# Editing a nanobody against ribosomal protein eL18

The target is large ribosomal subunit protein eL18 from a Candidatus Bathyarchaeota archaeon.

Target sequence: MKLGKSNPILIETIKILRNTAKSRKKRVWDAIANKLEKPGDIRIVNVSKLDKYLNDGDIAVVPGKVLGGGSISKRVTVAALAFSAKAKSKIESAGGRCISLRKLIEENPDGSYVKIIG

Starting nanobody, numbered sequentially rather than by an antibody scheme: QVQLQESGGGLVQAGGSLRLSCAASGSISRIKKMGWYRQAPGKQREFVAISNAGIGIYAGSVKGRFTISRDNAKNTVYLQMNSLEPEDTAVYYCNVNILNVDYWGQGTQVTVSA

Folding the sequences together gives this model.
């Protein structure tokens, strides 16, 4: 496994994504894993970007960390490596969900209608 | 042409349960989202729940009491409504999103008596 990062949560997440892509034959999980494996700083997405690109009921993956910059009114499910406390509060107050990438795979193993943001 | 057939409404005592269903038929392509909205007398239509790829999101007022589910083989969405209260009294409307176009049912009345 080619990783530019030593974070154990990141390493395990990439492994789960790759295994799921193979077992379910769904390239979306490999696409997410590829973004997580890129060298450099972890991707950052503010909630305002989620609000701009998503509609109510959408399912989004952020291959990185979600921060609480700006506002969000859309009711969305967001899966990411991590959420700041402010991001989690804003998303949940709008009626959305913040979940791990592992939890997303458990709930939606085929990756149907997942939007990658970031 | 898409048609939505709602059923399962009715009169129930507070604390009771109902299960709504909505079957989509006609020229059906891939369905992205299926959901429920409701409109009480004298109020605006409000969001209740949406299901996308088996993942449900709920209005705060119904979270923990209502459960949305889908049978994709039958193009049918369900709303299991438990612990009903008089404030849940409304016409409940099915909403289906097909190719980013929203379709609406005619509605089914739910009445919860004290």
């Amino acid at each position: 496994m080619k990783l530019g990062k030593s974070n154990p949560i990141l390493i395990e997440t990439i492994k789960i994504l790759r295994n799921t892509a193979k077992s379910r034959k769904k390239r979306v999980w490999d696409a997410i894993a590829n973004k997580l494996e890129k060298p450099g700083d972890i991707r950052i997405v503010n909630v305002s970007k989620l609000d701009k690109y998503l509609n109510d009921g959408d399912i989004a993956v952020v291959p990185g960390k979600v921060l609480g910059g700006g506002s969000i009114s859309k009711r969305v499910t967001v899966a990411a490596l991590a959420f700041s406390a402010k991001a989690k509060s804003k998303i949940e107050s709008a009626g959305g969900r913040c979940i791990s990438l592992r939890k997303l795979i458990e709930e939606n193993p085929d990756g149907s209608y997942v939007k990658i943001i970031g | 042409q898409v048609q939505l057939q709602e059923s399962g409404g009715g009169l129930v005592q507070a604390g009771g349960s109902l299960r709504l269903s909505c079957a989509a038929s006609g020229s059906i392509s891939r369905i992205k989202k299926m959901g429920w909205y409701r409109q009480a007398p004298g109020k605006q239509r409000e969001f209740v729940a949406i299901s996308n790829a088996g993942i449900g999101i709920y209005a705060g007022s119904v979270k923990g009491r209502f459960t949305i589910s889908r049978d994709n083989a039958k193009n049918t969405v369900y709303l299991q409504m438990n612990s009903l209260e008089p404030e849940d009294t409304a016409v409940y409307y099915c909403n289906v999103n097909i190719l980013n176009v929203d379709y609406w049912g005619q509605g089914t009345q739910v009445t919860v008596s004290a």

Every structure and outcome here is a computed prediction, not a laboratory measurement.

## Ile50→Glu

Ile50→Glu ranks far worse than the starting design, which remains the parent until a variant ranks better. In the binder's CDR2 loop, Ile50 rests against target Asp56, whereas the variant has no reliable placement. Glutamate plausibly brings a repelling negative charge next to that aspartate.

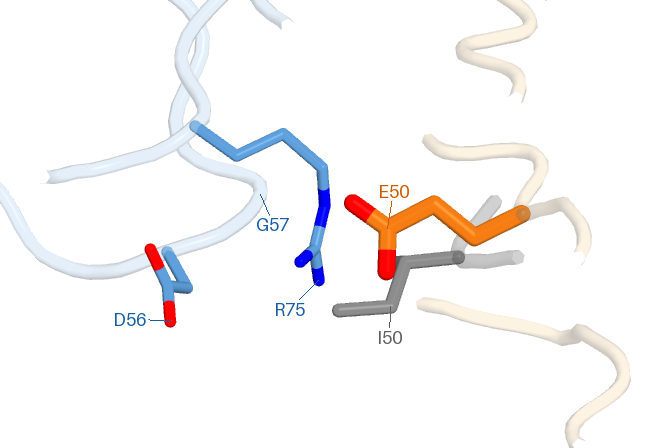
Ile50→Glu, with the old side chain gray, the new one orange, and target Asp56, Gly57 and Arg75 blue. Dashes in these pictures mark polar contacts in a single prediction; the text goes by what most predictions agree on, which may be fewer bonds.

## Lys32→Arg + Tyr58→Asp

Together, Lys32→Arg + Tyr58→Asp rank far worse. In the parent, CDR1's Lys32 forms a salt bridge with target Asp58 and lies against target Tyr113, while CDR2's Tyr58 grazes target Gly95. The variant's position is uncertain, and the effects of a broader cation and a lost aromatic ring cannot be separated.

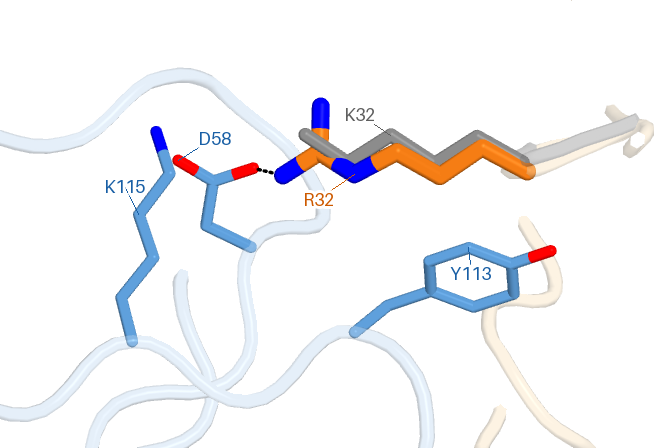
Lys32→Arg beside target Asp58, Tyr113 and Lys115.

## Ala53→Ile + Tyr58→Asn

The variant Ala53→Ile + Tyr58→Asn also ranks far worse. CDR2's small Ala53 meets target Ser112 in the parent, but no dependable arrangement emerges after the edits. Isoleucine may crowd that spot, though removing the binder's Tyr58 ring could also matter.

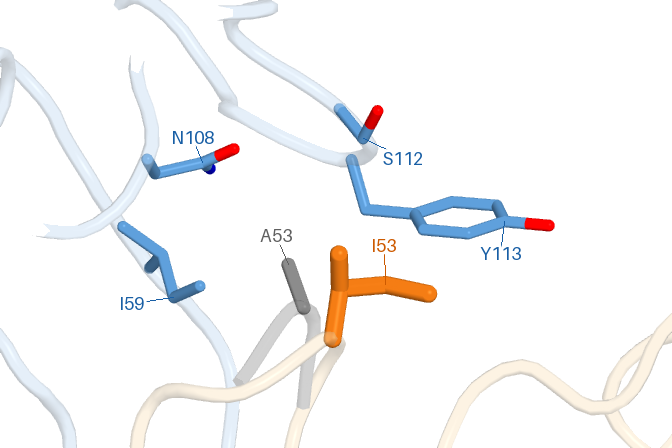
Ala53→Ile with target Ile59, Asn108, Ser112 and Tyr113.

## Ile55→Thr

Ile55→Thr ranks worse than the parent. Ile55, in CDR2, contacts target Ile59, Thr77 and Glu107, while threonine's contacts cannot be assigned with confidence. A shorter, more polar side chain probably covers this partly hydrophobic patch less well.

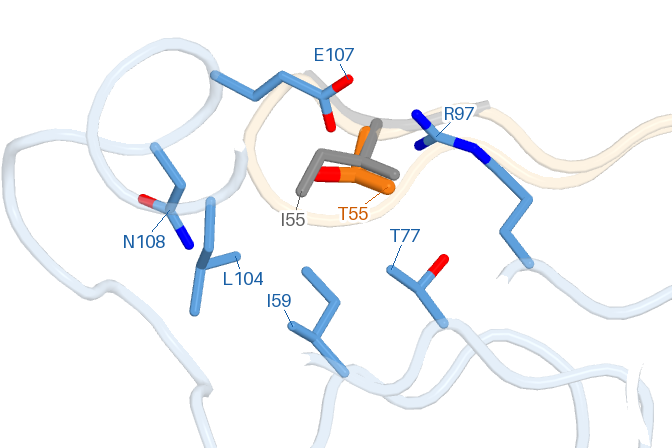
Ile55→Thr among target Ile59, Thr77, Leu104 and Glu107.

## Ala53→Val

With Ala53→Val, the design ranks worse. The parent's contact with target Ser112 gives way to an uncertain placement. Because this edit comes alone, it suggests more directly that a branched side chain fits poorly where alanine's methyl group sits.

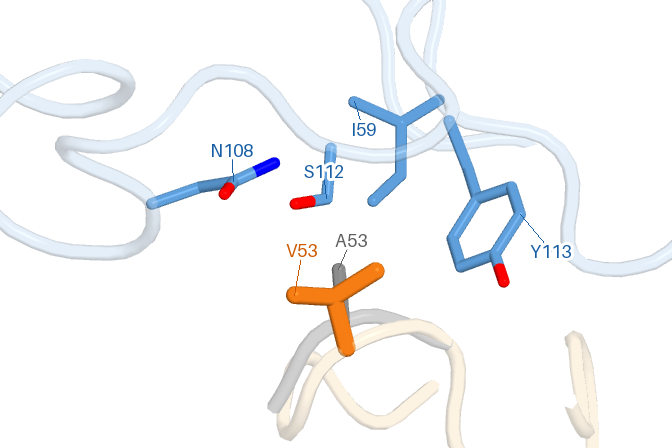
Ala53→Val near target Ile59, Asn108, Ser112 and Tyr113.

## Asn52→Thr + Ile57→Tyr

The CDR2 pair Asn52→Thr + Ile57→Tyr ranks far worse. The parent's Asn52 hydrogen-bonds to the backbone of target Gly57 and touches target Ile59, and its Ile57 lies along target Arg75, Val76 and Thr77. Threonine may fall short of the hydrogen bond, or tyrosine may be too bulky, but no trustworthy complex emerges to test either idea.

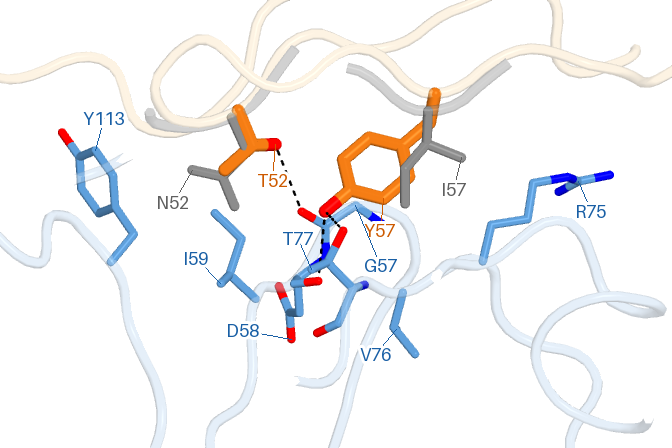
Asn52→Thr + Ile57→Tyr with target Gly57, Ile59, Arg75, Val76 and Thr77.

## Lys33→Thr + Ile55→Trp

Lys33→Thr + Ile55→Trp ranks far worse. CDR1's Lys33 normally makes a salt bridge to target Asp58, hydrogen-bonds to the backbone of target Asp56 and leans on target Gly57. The variant removes that charge, puts a large rigid ring at binder position 55 and cannot be placed reliably. This pair alone does not show which edit is responsible.

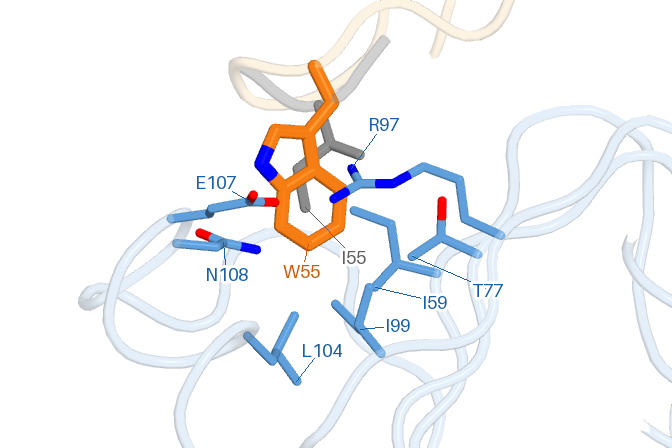
Ile55→Trp amid target Ile59, Thr77, Leu104 and Glu107.

## Ile31→Ser

The CDR1 edit Ile31→Ser ranks far worse. Ile31 only brushes target Tyr113, so its contacts do not explain why the variant's placement becomes uncertain. One possibility is that a large side chain here supports the loop's own shape.

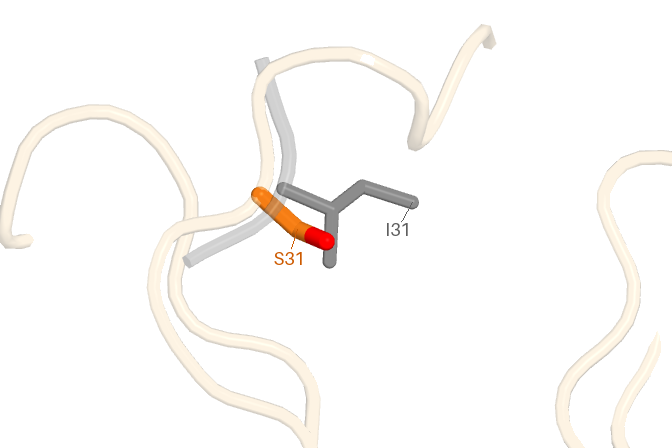
Ile31→Ser, with no target residue close enough to draw.

## Ile50→Phe + Ala53→Pro

Combining Ile50→Phe + Ala53→Pro gives a variant that ranks far worse. The parent's residues touch target Asp56 and Ser112, respectively, while their replacements have no reliable contacts to read. Phenylalanine adds bulk and proline restricts the backbone, and either could disturb CDR2.

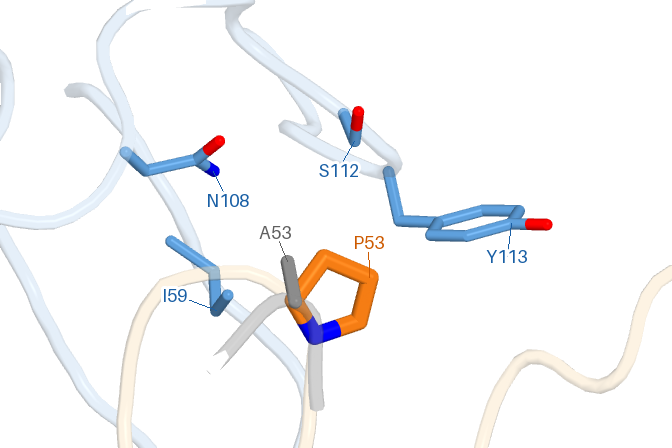
Ala53→Pro, laid onto the parent's pose, with target Ile59, Asn108, Ser112 and Tyr113.

## Ile31→Tyr

Ile31→Tyr ranks about level with the parent and is not kept. The faint contact with target Tyr113 gives way to no steady contact. Elsewhere, binder Asn100 gains a hydrogen bond to target Asn55, while binder Ile55 and Ile57 lose touch with target Thr77. Tolerance of tyrosine but not serine fits a structural role for bulk here.

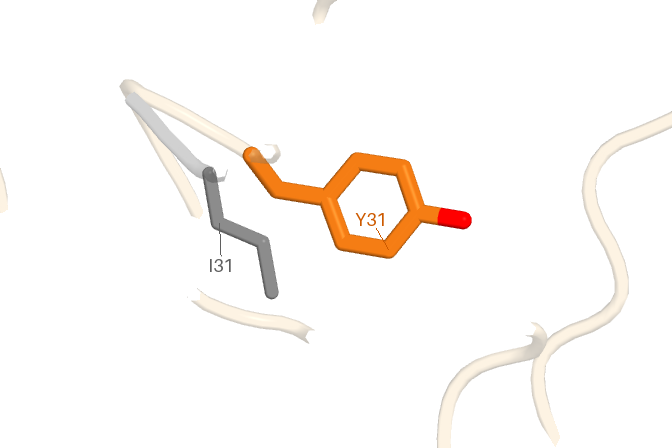
Ile31→Tyr, with no target residue within drawing distance.

## Lys33→Arg

Lys33→Arg ranks worse. Lysine's contacts with target Asp56, Gly57 and Asp58 give way to a poorly defined complex, even though the positive charge remains. Arginine's broad, flat tip may be harder to accommodate against this loop.

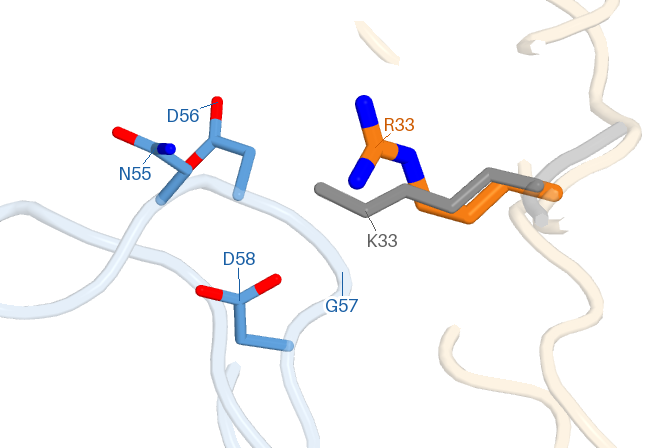
Lys33→Arg beside target Asn55, Asp56, Gly57 and Asp58.

## Ile55→Met

Ile55→Met ranks better, and this variant becomes the parent. Methionine keeps the contacts with target Ile59 and Glu107, gives up Thr77, and reaches Leu104 and Asn108. Its longer, flexible, nonpolar chain seems able to extend toward the target helix in a way that branched isoleucine cannot.

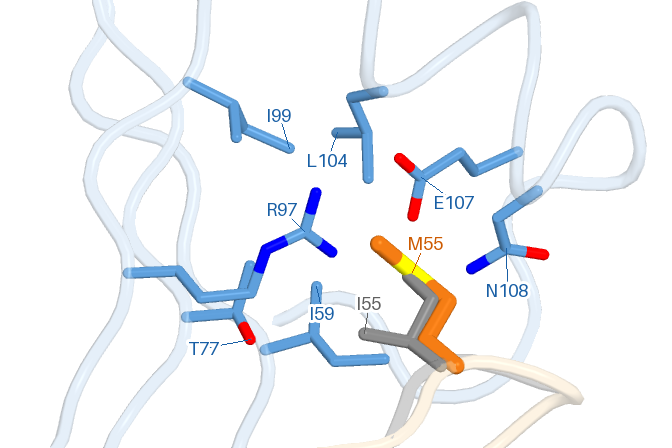
Ile55→Met among target Ile59, Thr77, Leu104, Glu107 and Asn108.

## Asn52→Arg

Against the new parent, Asn52→Arg ranks far worse. Arginine trades the backbone hydrogen bond to target Gly57 and the contact with target Ile59 for a salt bridge to target Asp58 and contact with target Tyr113. Meanwhile, binder Lys32 and Lys33 both lose their bridges to Asp58, although Lys32 also escapes the like charge of target Lys115. The new salt bridge appears to displace more than it supplies.

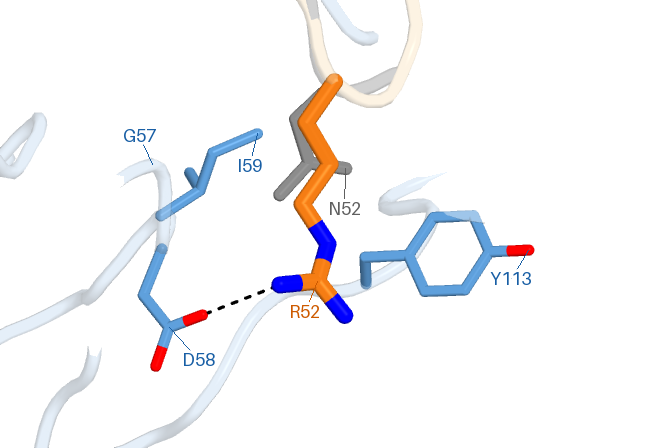
Asn52→Arg with target Gly57, Asp58, Ile59 and Tyr113.

## Lys33→Thr

On its own, Lys33→Thr leaves the ranking essentially unchanged and is not carried forward. Threonine still touches target Gly57 but loses the hydrogen bond to Asp56 and the salt bridge to Asp58, so those interactions look dispensable. This casts suspicion on tryptophan in the earlier Lys33→Thr + Ile55→Trp pair, though the parent differs.

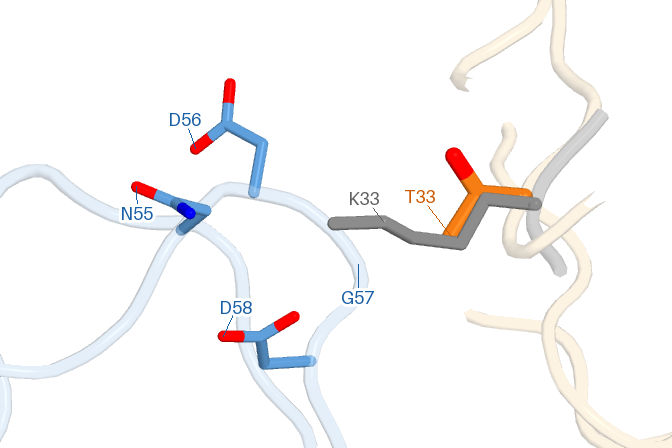
Lys33→Thr near target Asn55, Asp56, Gly57 and Asp58.

## Ile50→Tyr

The Ile50→Tyr variant ranks far worse. In this parent, Ile50 sits against target Asp56 and Gly57, and with tyrosine no convincing complex emerges. An aromatic ring may be too large so near the target loop, which would also fit the earlier pair containing phenylalanine.

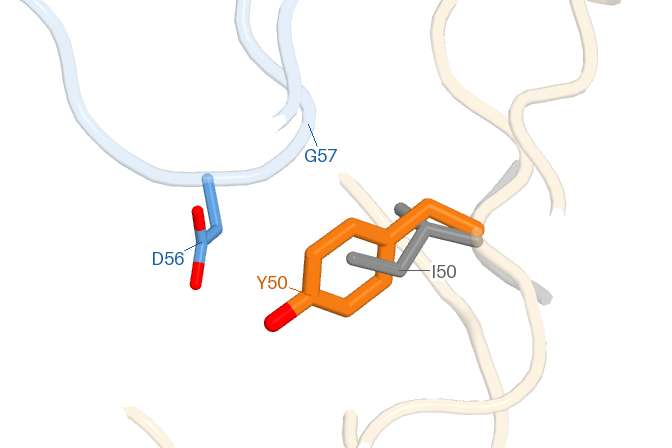
Ile50→Tyr beside target Asp56 and Gly57.

## Ile57→Leu

Ile57→Leu ranks better and joins Met55 in the parent. Leucine retains target Arg75 and Val76 and exchanges Thr77 for Gly96 and Arg97, while binder Ile50 loses contact with target Asp56. The two side chains are isomers, so the gain probably comes from shape, with the branch moved farther from the backbone.

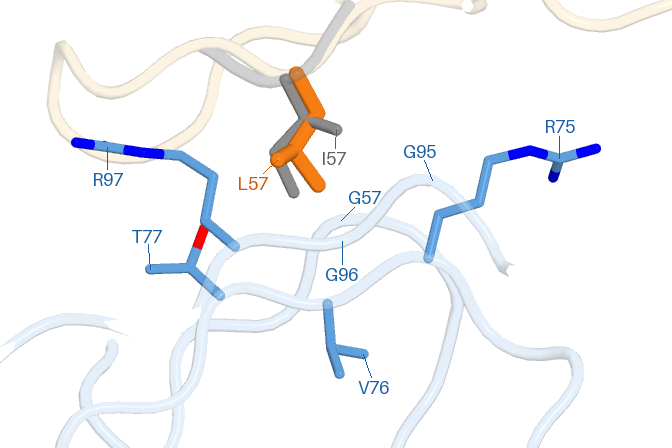
Ile57→Leu with target Arg75, Val76, Thr77, Gly96 and Arg97.

## Arg30→Pro + Gly56→Ala

With Arg30→Pro + Gly56→Ala, the design ranks better, and both edits are kept. Before and after, position 30 in CDR1 only skims target Tyr113, and position 56 in CDR2 only skims target Arg97. Contacts therefore do not explain the gain. Both edits limit backbone freedom and might steady the loops, but neither can be credited individually.

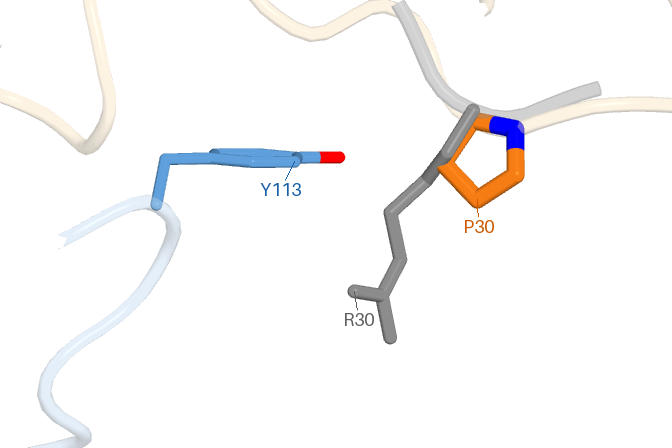
Arg30→Pro near target Tyr113.

## What eL18 wants from a binder

The best design carries Arg30→Pro + Ile55→Met + Gly56→Ala + Ile57→Leu. It ranks far better than the start, and its interface is predicted with confidence.

Final sequence: QVQLQESGGGLVQAGGSLRLSCAASGSISPIKKMGWYRQAPGKQREFVAISNAGMALYAGSVKGRFTISRDNAKNTVYLQMNSLEPEDTAVYYCNVNILNVDYWGQGTQVTVSA

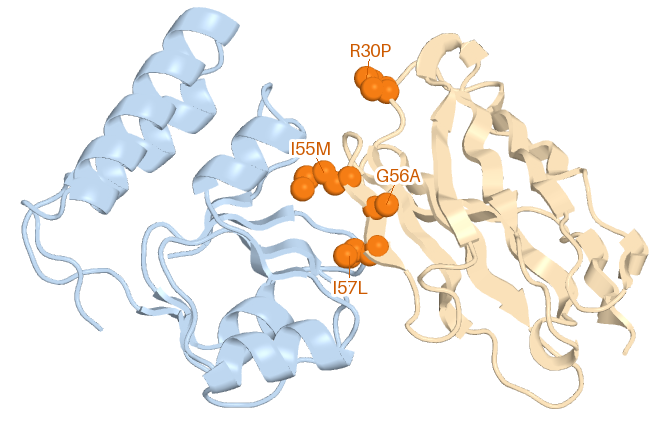
The final complex, with the target pale blue, the binder pale orange and the side chains that differ from the start as orange spheres.

The predictions favor an interface carried largely by medium-sized nonpolar side chains in CDR2. Flexible Met55 spans target Ile59, Leu104, Glu107 and Asn108, while Leu57 fits against target Arg75, Val76, Gly96 and Arg97. Framework Phe47 also meets target Arg75.

Around the target's acidic loop, the favored design keeps Ile50 against Gly57, Asn52 hydrogen-bonded to that glycine's backbone, and Lys32 and Lys33 paired with Asp58, although threonine serves about as well at binder position 33. The predictions also favor small Ala53 beside target Ser112, a bulky residue at binder position 31, and Pro30 together with Ala56.

On the binder, they disfavor glutamate or tyrosine at 50, arginine at 33 or 52, branching at 53, threonine at 55 and serine at 31. Large rings at 55 or 57 and replacements of Tyr58 also warrant caution, though that evidence comes only from paired edits.